# Designing an antibody Fv against poxvirus glutaredoxin-1

Target, glutaredoxin-1 from Poxviridae: MAQKFVTDKIKEDRITLFIKEGCPFCKRAIDFLTQRQFRKYKLSIYDIAEFKQEHELRDYFYTSTGANTVPRIFIGLTSIGGYSDMIELYQTGELYDMISVAKC

Starting Fv, numbered sequentially along each chain: VH: EVQLVESGGGLVQPGGSLRLSCAASGFTLSREWMHWVRQAPGKGLEWVAYINPYLSEKYYADSVKGRFTISADTSKNTAYLQMNSLRAEDTAVYYCARGFNSGIKRFGAPGPIEYWGQGTLVTVSS VL: DIQMTQSPSSLSASVGDRVTITCRASQSILFLLAWYQQKPGKAPKLLIYSARRLQSGVPSRFSGSRSGTDFTLTISSLQPEDFATYYCQQSYSRSPTFGQGTKVEIK

The predicted pose of the binder on its target:
């Protein structure tokens, strides 16, 4: 159930965010990815409240991506972690490299 | 303290079978990426198989597919490698290993390998 | 399967030398590459993961870098204990293949 929820939503051609309403780092991730330099890339955002059993979904994220926190960020089919992980990849120039490989 | 202890290696004739065991301690293996990696004498490392019990995922190298079966008994915190139809080229030290959950990985693929056992020798010879 | 080609197959260097080992992937693996050290009769030891990230407890003289599908392990000042064989491994695919190894001899 948690696995299907996640696999139905991540896609090779886009950036996918799993967030929870009210999360400050989720807001920062959304704000960052909606800036002008990213607007040409497909962005899908899902609130984990869509899934009835939040604990089960967080456990799935822990096992499948290494952490159970939000935001959970996927560039295509690659997990990159949370907000601070994304900013680090941006600062090294690797975020754009991943986006180009993922065909976003 | 994380420990992985392999057992079950030995001398076997071609066409024979062996089952290797990997007893894990210091962690619960049910959610972990557990690997077997082998090294023939004087040769490099060759990845053999991995399992993640929670995700119900198993994958094998082409060289062993159809002959080897990886499994886990989570109640005994032990992983296994059942080796059938053994050939001389399967002669190697077999390492049990645990991957680690990094934050950056391809979805559905295992991460890098952090913890290794000391290995168990399998010799396939007439 | 993704092929990982290491070079050189072996090298000799003096204590204090800068040593560079390369690994090339047959296709894009992003930065999902690890480096391992193995001494004779011992299990491998993880040195670097995600191309550049140093594993805990590994001396800072070890570093990794990436340019496209070419990856480099650098030892900035070779020490006697660095005599070993070094392997790269991609963790991009479900078949996480190793390179063939590079033997480093202290001379």
């Amino acid at each position: 159930m948690a696995q299907k929820f996640v696999t139905d939503k991540i896609k090779e051609d886009r950036i996918t965010l799993f967030i929870k309403e009210g999360c400050p780092f989720c807001k920062r991730a959304i704000d960052f990815l909606t800036q002008r330099q990213f607007r040409k890339y497909k962005l899908s955002i899902y609130d984990i409240a869509e899934f009835k059993q939040e604990h089960e979904l967080r456990d799935y994220f822990y096992t499948s991506t290494g952490a159970n926190t939000v935001p959970r960020i996927f560039i295509g089919l690659t997990s990159i972690g949370g907000y601070s992980d994304m900013i680090e990849l941006y600062q090294t120039g690797e975020l754009y490299d991943m986006i180009s490989v993922a065909k976003c | 303290e994380v420990q992985l202890v392999e057992s079950g290696g030995g001398l076997v004739q071609p066409g024979g079978s062996l089952r290797l065991s990997c007893a894990a301690s210091g962690f619960t293996l049910s959610r972990e990426w557990m690997h077997w990696v082998r090294q023939a004498p004087g040769k490099g490392l060759e990845w053999v198989a991995y399992i993640n019990p929670y995700l119900s995922e198993k994958y094998y190298a082409d060289s062993v597919k159809g002959r080897f079966t990886i499994s886990a008994d989570t109640s005994k915190n032990t992983a296994y490698l059942q080796m059938n139809s053994l050939r001389a080229e399967d002669t190697a030290v077999y390492y049990c290993a645990r991957g680690f959950n990094s934050g950056i990985k391809r979805f559905g693929a295992p991460g890098p390998i952090e913890y290794w056992g000391q290995g168990t020798l399998v010799t396939v010879s007439s | 399967d993704i092929q990982m080609t290491q070079s050189p197959s072996s090298l000799s260097a003096s204590v204090g030398d800068r040593v560079t080992i390369t690994c090339r992937a047959s296709q894009s693996i992003l930065f999902l590459l690890a480096w391992y050290q193995q001494k004779p009769g011992k299990a491998p030891k993880l040195l670097i993961y995600s191309a550049r990230r140093l594993q805990s407890g590994v001396p800072s003289r070890f570093s990794g870098s990436r340019s496209g599908t070419d990856f480099t392990l650098t030892i900035s000042s070779l020490q006697p204990e660095d005599f070993a064989t070094y392997y790269c491994q991609q963790s991009y695919s479900r078949s996480p293949t190793f390179g063939q190894g590079t033997k480093v001899e202290i001379k």

All structures and binding outcomes here are computer predictions, not measurements.

## Variant 1

With the starting Fv as the baseline, what does light-chain F31W + R53H do?

Prediction: The pair is expected to reduce affinity. The larger ring at light-chain 31 keeps target E94 and M98 but loses L89, and histidine gives up arginine's salt bridge to target E88. Heavy-chain G103 also loses its backbone hydrogen bond to target S79. Either substitution could be responsible.

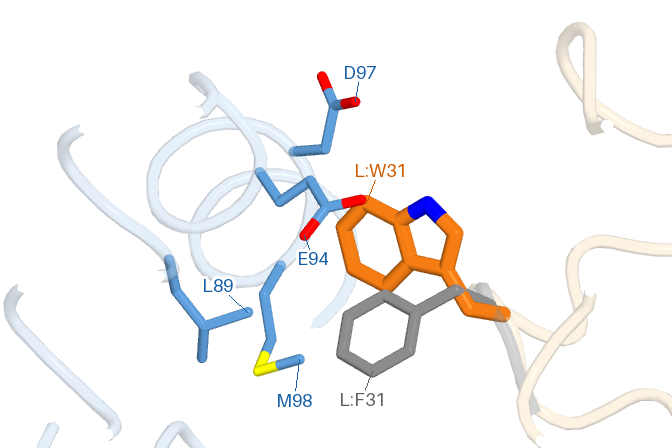
Light-chain F31W beside target L89, E94, D97 and M98, with the old side chain gray, the new one orange and the target's residues blue. These views use one predicted model apiece and draw its polar contacts as dashes; the text counts only contacts that most of the models share.

## Variant 2

How does heavy-chain Y54K + light-chain R53V fare?

Prediction: It comes out far behind. In CDR-H2, lysine gains a salt bridge to target D59 but abandons tyrosine's contacts with Y60 and T63. Valine cannot pair with target E88. The new charge pair apparently fails to cover the combined losses.

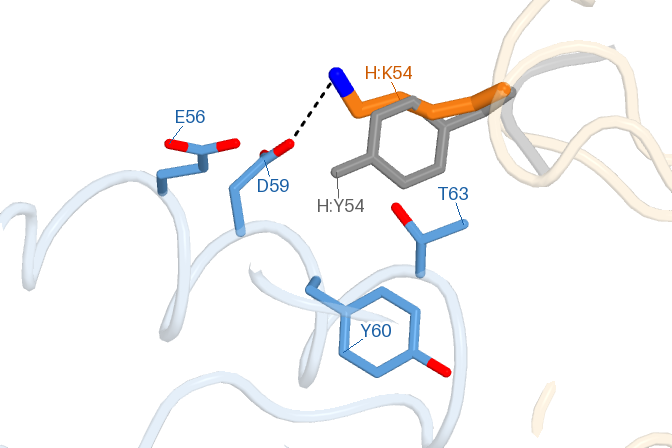
Heavy-chain Y54K with target E56, D59, Y60 and T63.

## Variant 3

What about heavy-chain Y54H alone?

Prediction: This is predicted to diminish binding. Histidine still rests against target T63 but no longer against Y60, and heavy-chain R31 loses its hydrogen bond to target T63. Tyrosine's larger ring probably covers this patch better.

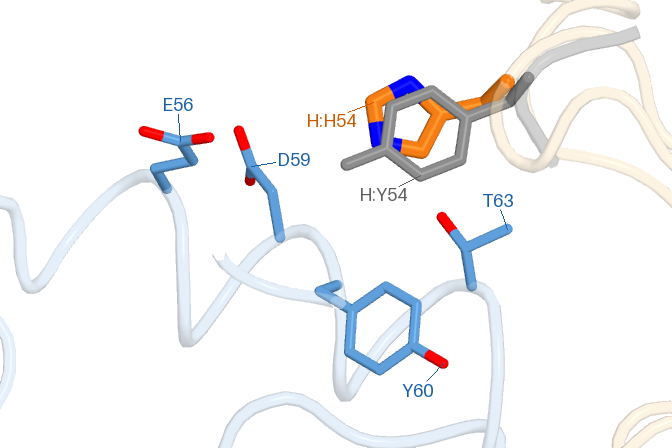
Heavy-chain Y54H with target E56, D59, Y60 and T63.

## Variant 4

What follows from heavy-chain I104L + K105S in CDR-H3?

Prediction: Reduced affinity is expected. Leucine keeps the contact with target I80, serine keeps the backbone hydrogen bond with target S79, and heavy-chain R106 gains a salt bridge to target E12. These contacts do not explain the decline.

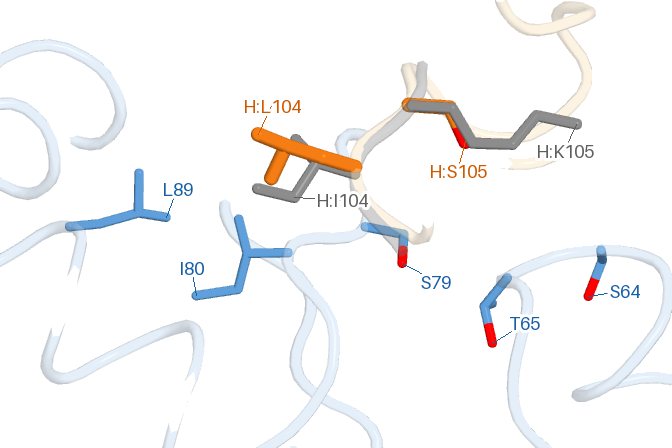
Heavy-chain I104L + K105S near target S64, T65, S79, I80 and L89.

## Variant 5

How does heavy-chain K105Y compare with the baseline?

Prediction: It is predicted to diminish binding sharply. The lysine's backbone hydrogen-bonds to that of target S79, whereas the tyrosine variant cannot be placed reliably on the target. A bulky ring may disturb the backbone pairing, but that is conjecture.

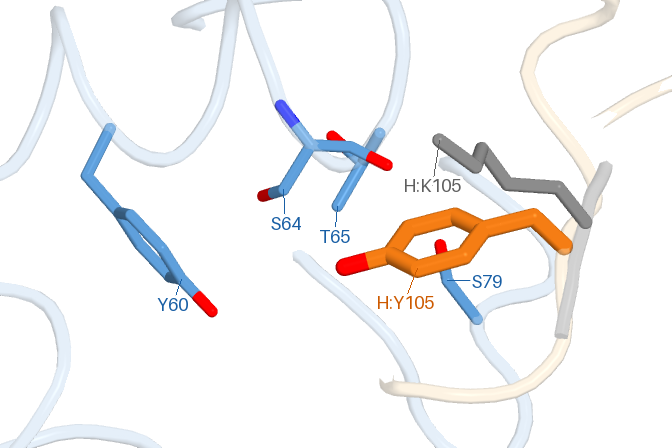
Heavy-chain K105Y near target Y60, S64, T65 and S79.

## Variant 6

What does heavy-chain W33I do in CDR-H1?

Prediction: The variant comes out behind. Tryptophan only grazes target T63, and isoleucine makes no lasting contact. Heavy-chain R31 and L55 both lose hold of target T63, and light-chain L30 leaves target M98, suggesting an indirect effect on how the loops sit.

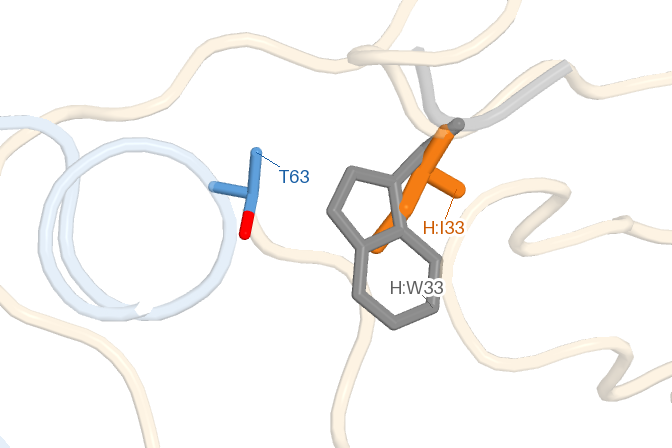
Heavy-chain W33I beside target T63.

## Variant 7

What happens with heavy-chain W33L + light-chain F31E?

Prediction: Together they are expected to reduce affinity. Leucine makes no stable contact, and heavy-chain R31 and L55 again lose target T63. Glutamate only skims target L89, E94 and M98, a greasy, partly acidic patch that probably disfavors negative charge. New contacts elsewhere, including a salt bridge from light-chain R53 to target D85, do not compensate. Neither substitution is tested alone.

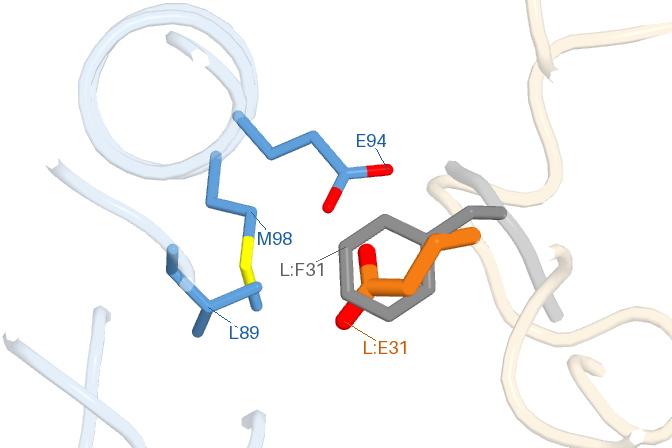
Light-chain F31E facing target L89, E94 and M98.

## Variant 8

What is the effect of light-chain S28A in CDR-L1?

Prediction: Computed binding is about the same, so the baseline stays. Serine and alanine both just brush target V101, which suggests the hydroxyl matters little. Heavy-chain R106 picks up target E12, and light-chain L30 picks up target T78, without evident benefit.

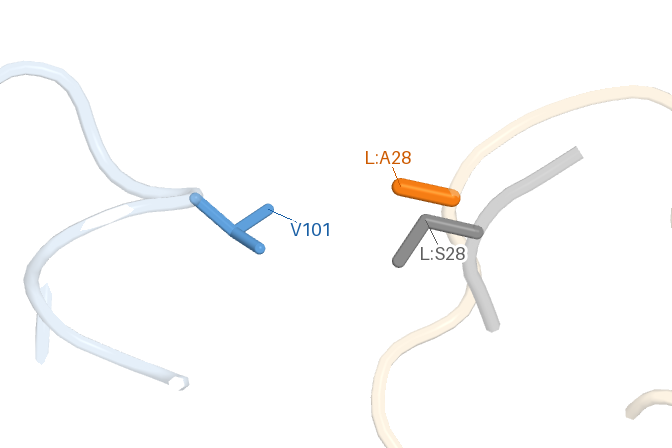
Light-chain S28A beside target V101.

## Variant 9

How does heavy-chain S102T + F107I fare in CDR-H3?

Prediction: It is predicted to boost binding, and both substitutions enter the baseline. Isoleucine keeps phenylalanine's nonpolar contacts with target I10 and F74 and its backbone hydrogen bond with L77, while trading V6, T7 and Y60 for S64. Neighboring heavy-chain R106 gains a salt bridge to target E12 and lies against target L77.

Neither serine nor threonine at heavy-chain 102 engages the target consistently. The loop may settle more favorably, but the credit belongs to the pair.

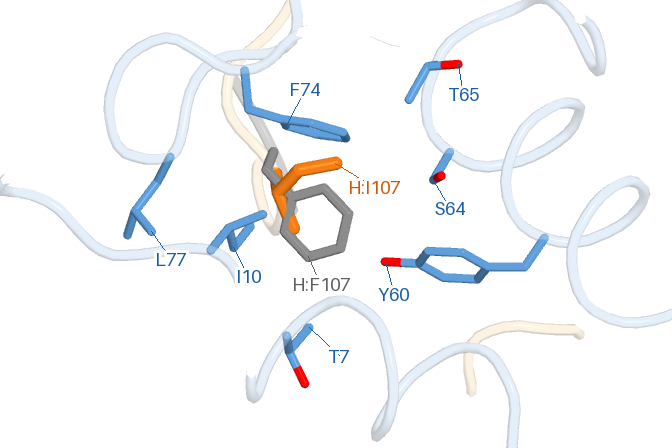
Heavy-chain F107I among target T7, I10, Y60, S64, F74 and L77.

## Variant 10

What does light-chain S28W do to this baseline?

Prediction: It comes out behind. Tryptophan leans on target V101, which serine hardly reaches, while heavy-chain R106 shifts from target L77 to T78. Bulk at this edge may nudge the rest of the interface, so added contact need not help.

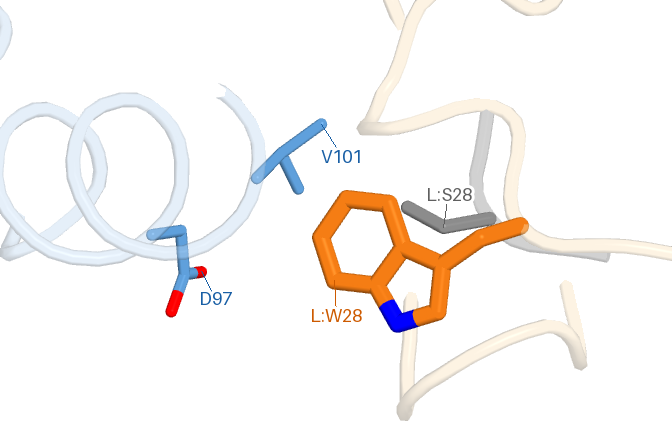
Light-chain S28W with target D97 and V101.

## Variant 11

What results from heavy-chain R31T + E57T?

Prediction: The pair is predicted to diminish binding. In the current baseline, heavy-chain R31 forms a salt bridge with target D59 and a hydrogen bond with T63, while heavy-chain E57 hydrogen-bonds to target Q3. All these links disappear, probably because threonine is short and uncharged. The cost cannot be divided between the sites.

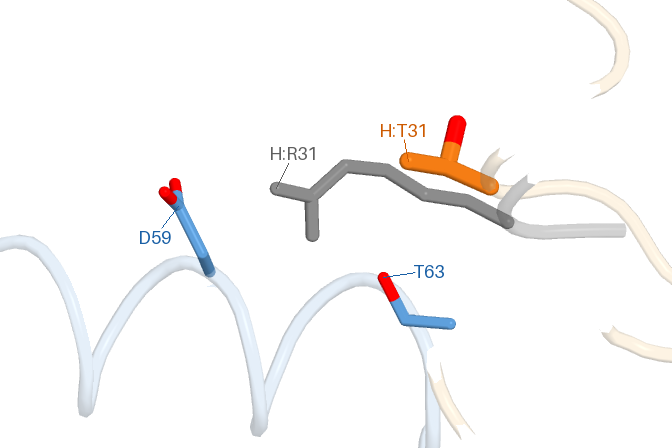
Heavy-chain R31T with target D59 and T63.

## Variant 12

How does light-chain F31L compare?

Prediction: Leucine is expected to enhance affinity and joins the baseline. It stays against target E94 but lacks the ring's contacts with L89 and M98. Heavy-chain R31 also loses its hydrogen bond to target T63, and heavy-chain I104 leaves target I80. A smaller nonpolar side chain may fit more easily, though the contacts do not account for the gain.

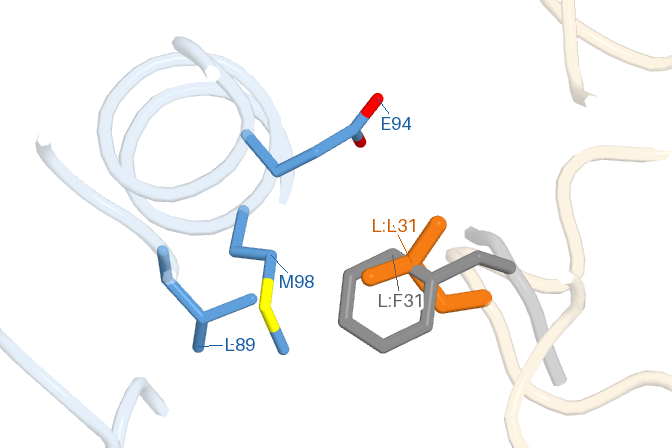
Light-chain F31L facing target L89, E94 and M98.

## Variant 13

What happens with heavy-chain W33P?

Prediction: This variant comes out ahead and becomes the baseline. Proline has no lasting target contact. Heavy-chain L55 moves from target T63 to Q3, heavy-chain N101 loses a hydrogen bond to the backbone of target Y62, and light-chain R53 parts from target E88.

Isoleucine here fell behind on an earlier baseline, so simply removing tryptophan is an unlikely explanation. Proline's constrained backbone may instead shape the loop favorably.

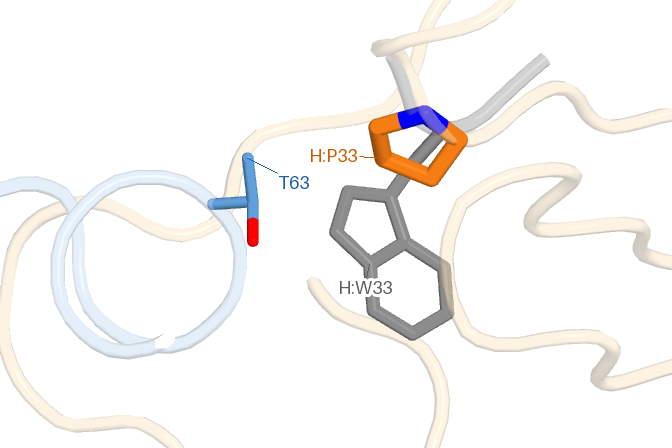
Heavy-chain W33P beside target T63.

## Variant 14

What is the effect of heavy-chain N52H in CDR-H2?

Prediction: Expected affinity is essentially unchanged, and the baseline keeps asparagine. Histidine lightly meets target T63, where asparagine has no stable contact, while heavy-chain Y54 loses target Y60. These shifts may offset each other.

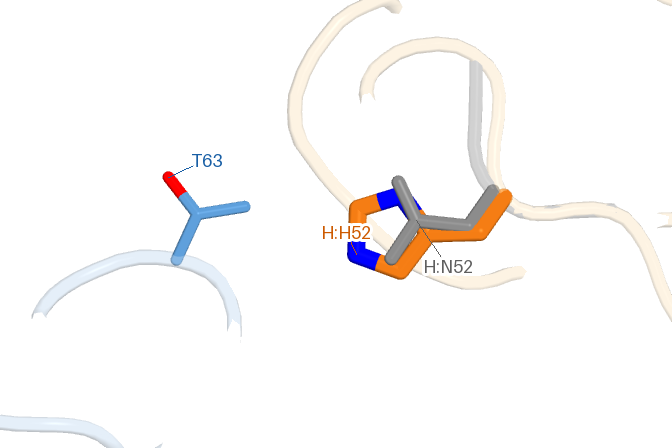
Heavy-chain N52H beside target T63.

## Variant 15

What does light-chain L31I do?

Prediction: It is predicted to diminish binding greatly. In this baseline leucine touches target E94 and M98, and so does isoleucine. The losses lie elsewhere: heavy-chain Y54, L55 and N101 let go of target Y60, Q3 and the T63 backbone, respectively. Isoleucine branches closer to the backbone, which may alter how the whole Fv sits.

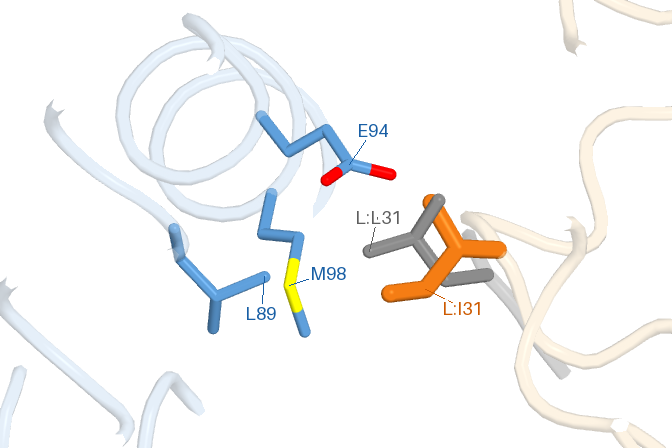
Light-chain L31I facing target L89, E94 and M98.

## Variant 16

How does heavy-chain I107N + light-chain R52N fare?

Prediction: It lands far behind the baseline. Heavy-chain N107 retains target I10 and the backbone bond with L77, and adds a hydrogen bond to Y60, but loses F74. Light-chain N52 gives up arginine's salt bridge with target E94. A polar amide in a nonpolar site and a missing charge pair are both plausible costs.

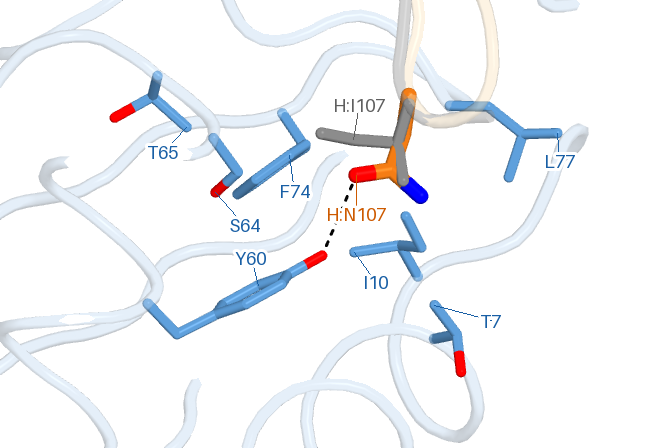
Heavy-chain I107N among target T7, I10, Y60, S64, F74 and L77.

## Variant 17

What about heavy-chain I107V?

Prediction: Valine is expected to reduce affinity. It preserves the contacts with target I10 and F74 and the backbone bond with L77, so no lost partner explains the result. Being a carbon smaller, it may fill the site less completely.

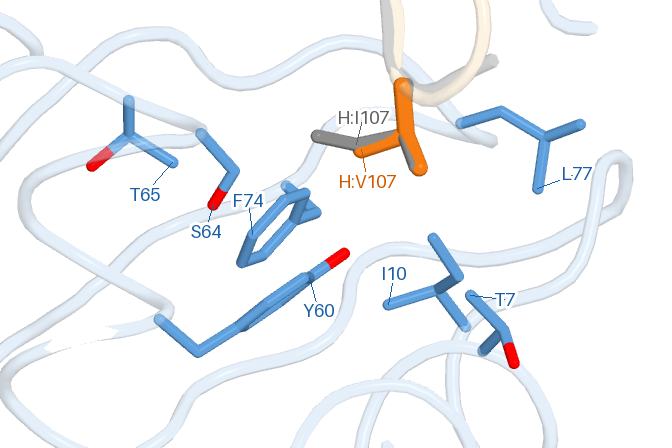
Heavy-chain I107V among target T7, I10, Y60, S64, F74 and L77.

## The final design

The best design carries heavy-chain W33P + S102T + F107I and light-chain F31L, and comes out far ahead of the starting Fv in the prediction.

Its sequence: VH: EVQLVESGGGLVQPGGSLRLSCAASGFTLSREPMHWVRQAPGKGLEWVAYINPYLSEKYYADSVKGRFTISADTSKNTAYLQMNSLRAEDTAVYYCARGFNTGIKRIGAPGPIEYWGQGTLVTVSS VL: DIQMTQSPSSLSASVGDRVTITCRASQSILLLLAWYQQKPGKAPKLLIYSARRLQSGVPSRFSGSRSGTDFTLTISSLQPEDFATYYCQQSYSRSPTFGQGTKVEIK

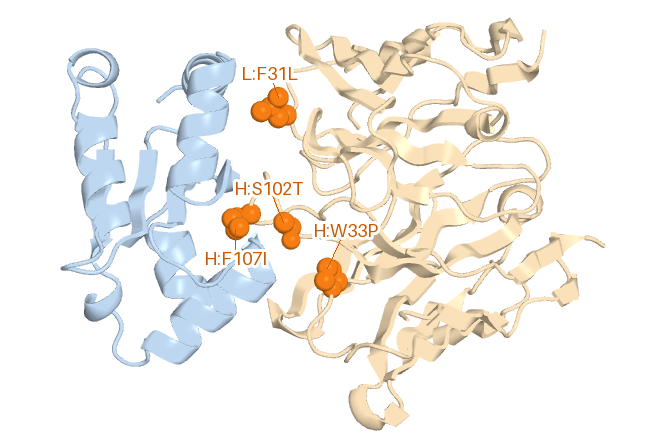
The whole final complex, with the target pale blue, the binder pale orange and side chains that differ from the start as orange spheres.

## What this target wants from a binder

In the confidently modelled final interface, CDR-H3 pairs backbone to backbone with the target, heavy-chain K105 with target S79 and heavy-chain I107 with target L77. The predictions favor nonpolar side chains around this pairing: isoleucine at heavy-chain 107 against target I10 and F74, and heavy-chain I104 against target L89 and M98.

On the target helix bearing D59, Y60 and T63, they favor tyrosine at heavy-chain 54. Heavy-chain L55 adds contact with target Q3 and Y60, and heavy-chain N101 hydrogen-bonds to the backbone of target T63. Proline is preferred at heavy-chain 33, probably for loop shape.

Against target E94 and M98, the preference is specifically for leucine at light-chain 31, with light-chain L30 covering target T78, M98 and V101. Arginines meet the target's acidic residues: heavy-chain R31 and R106 pair with D59 and E12, and light-chain R52, R53 and R66 with E94, D85 and D97.

Single substitutions argue most strongly against tyrosine at heavy-chain 105 and isoleucine at light-chain 31. The predictions also disfavor tryptophan at light-chain 28 and, in the heavy chain, isoleucine at 33, histidine at 54 and valine at 107. Removing interface arginines or putting polar groups on the nonpolar patches looks unfavorable too, though that evidence comes only from paired substitutions.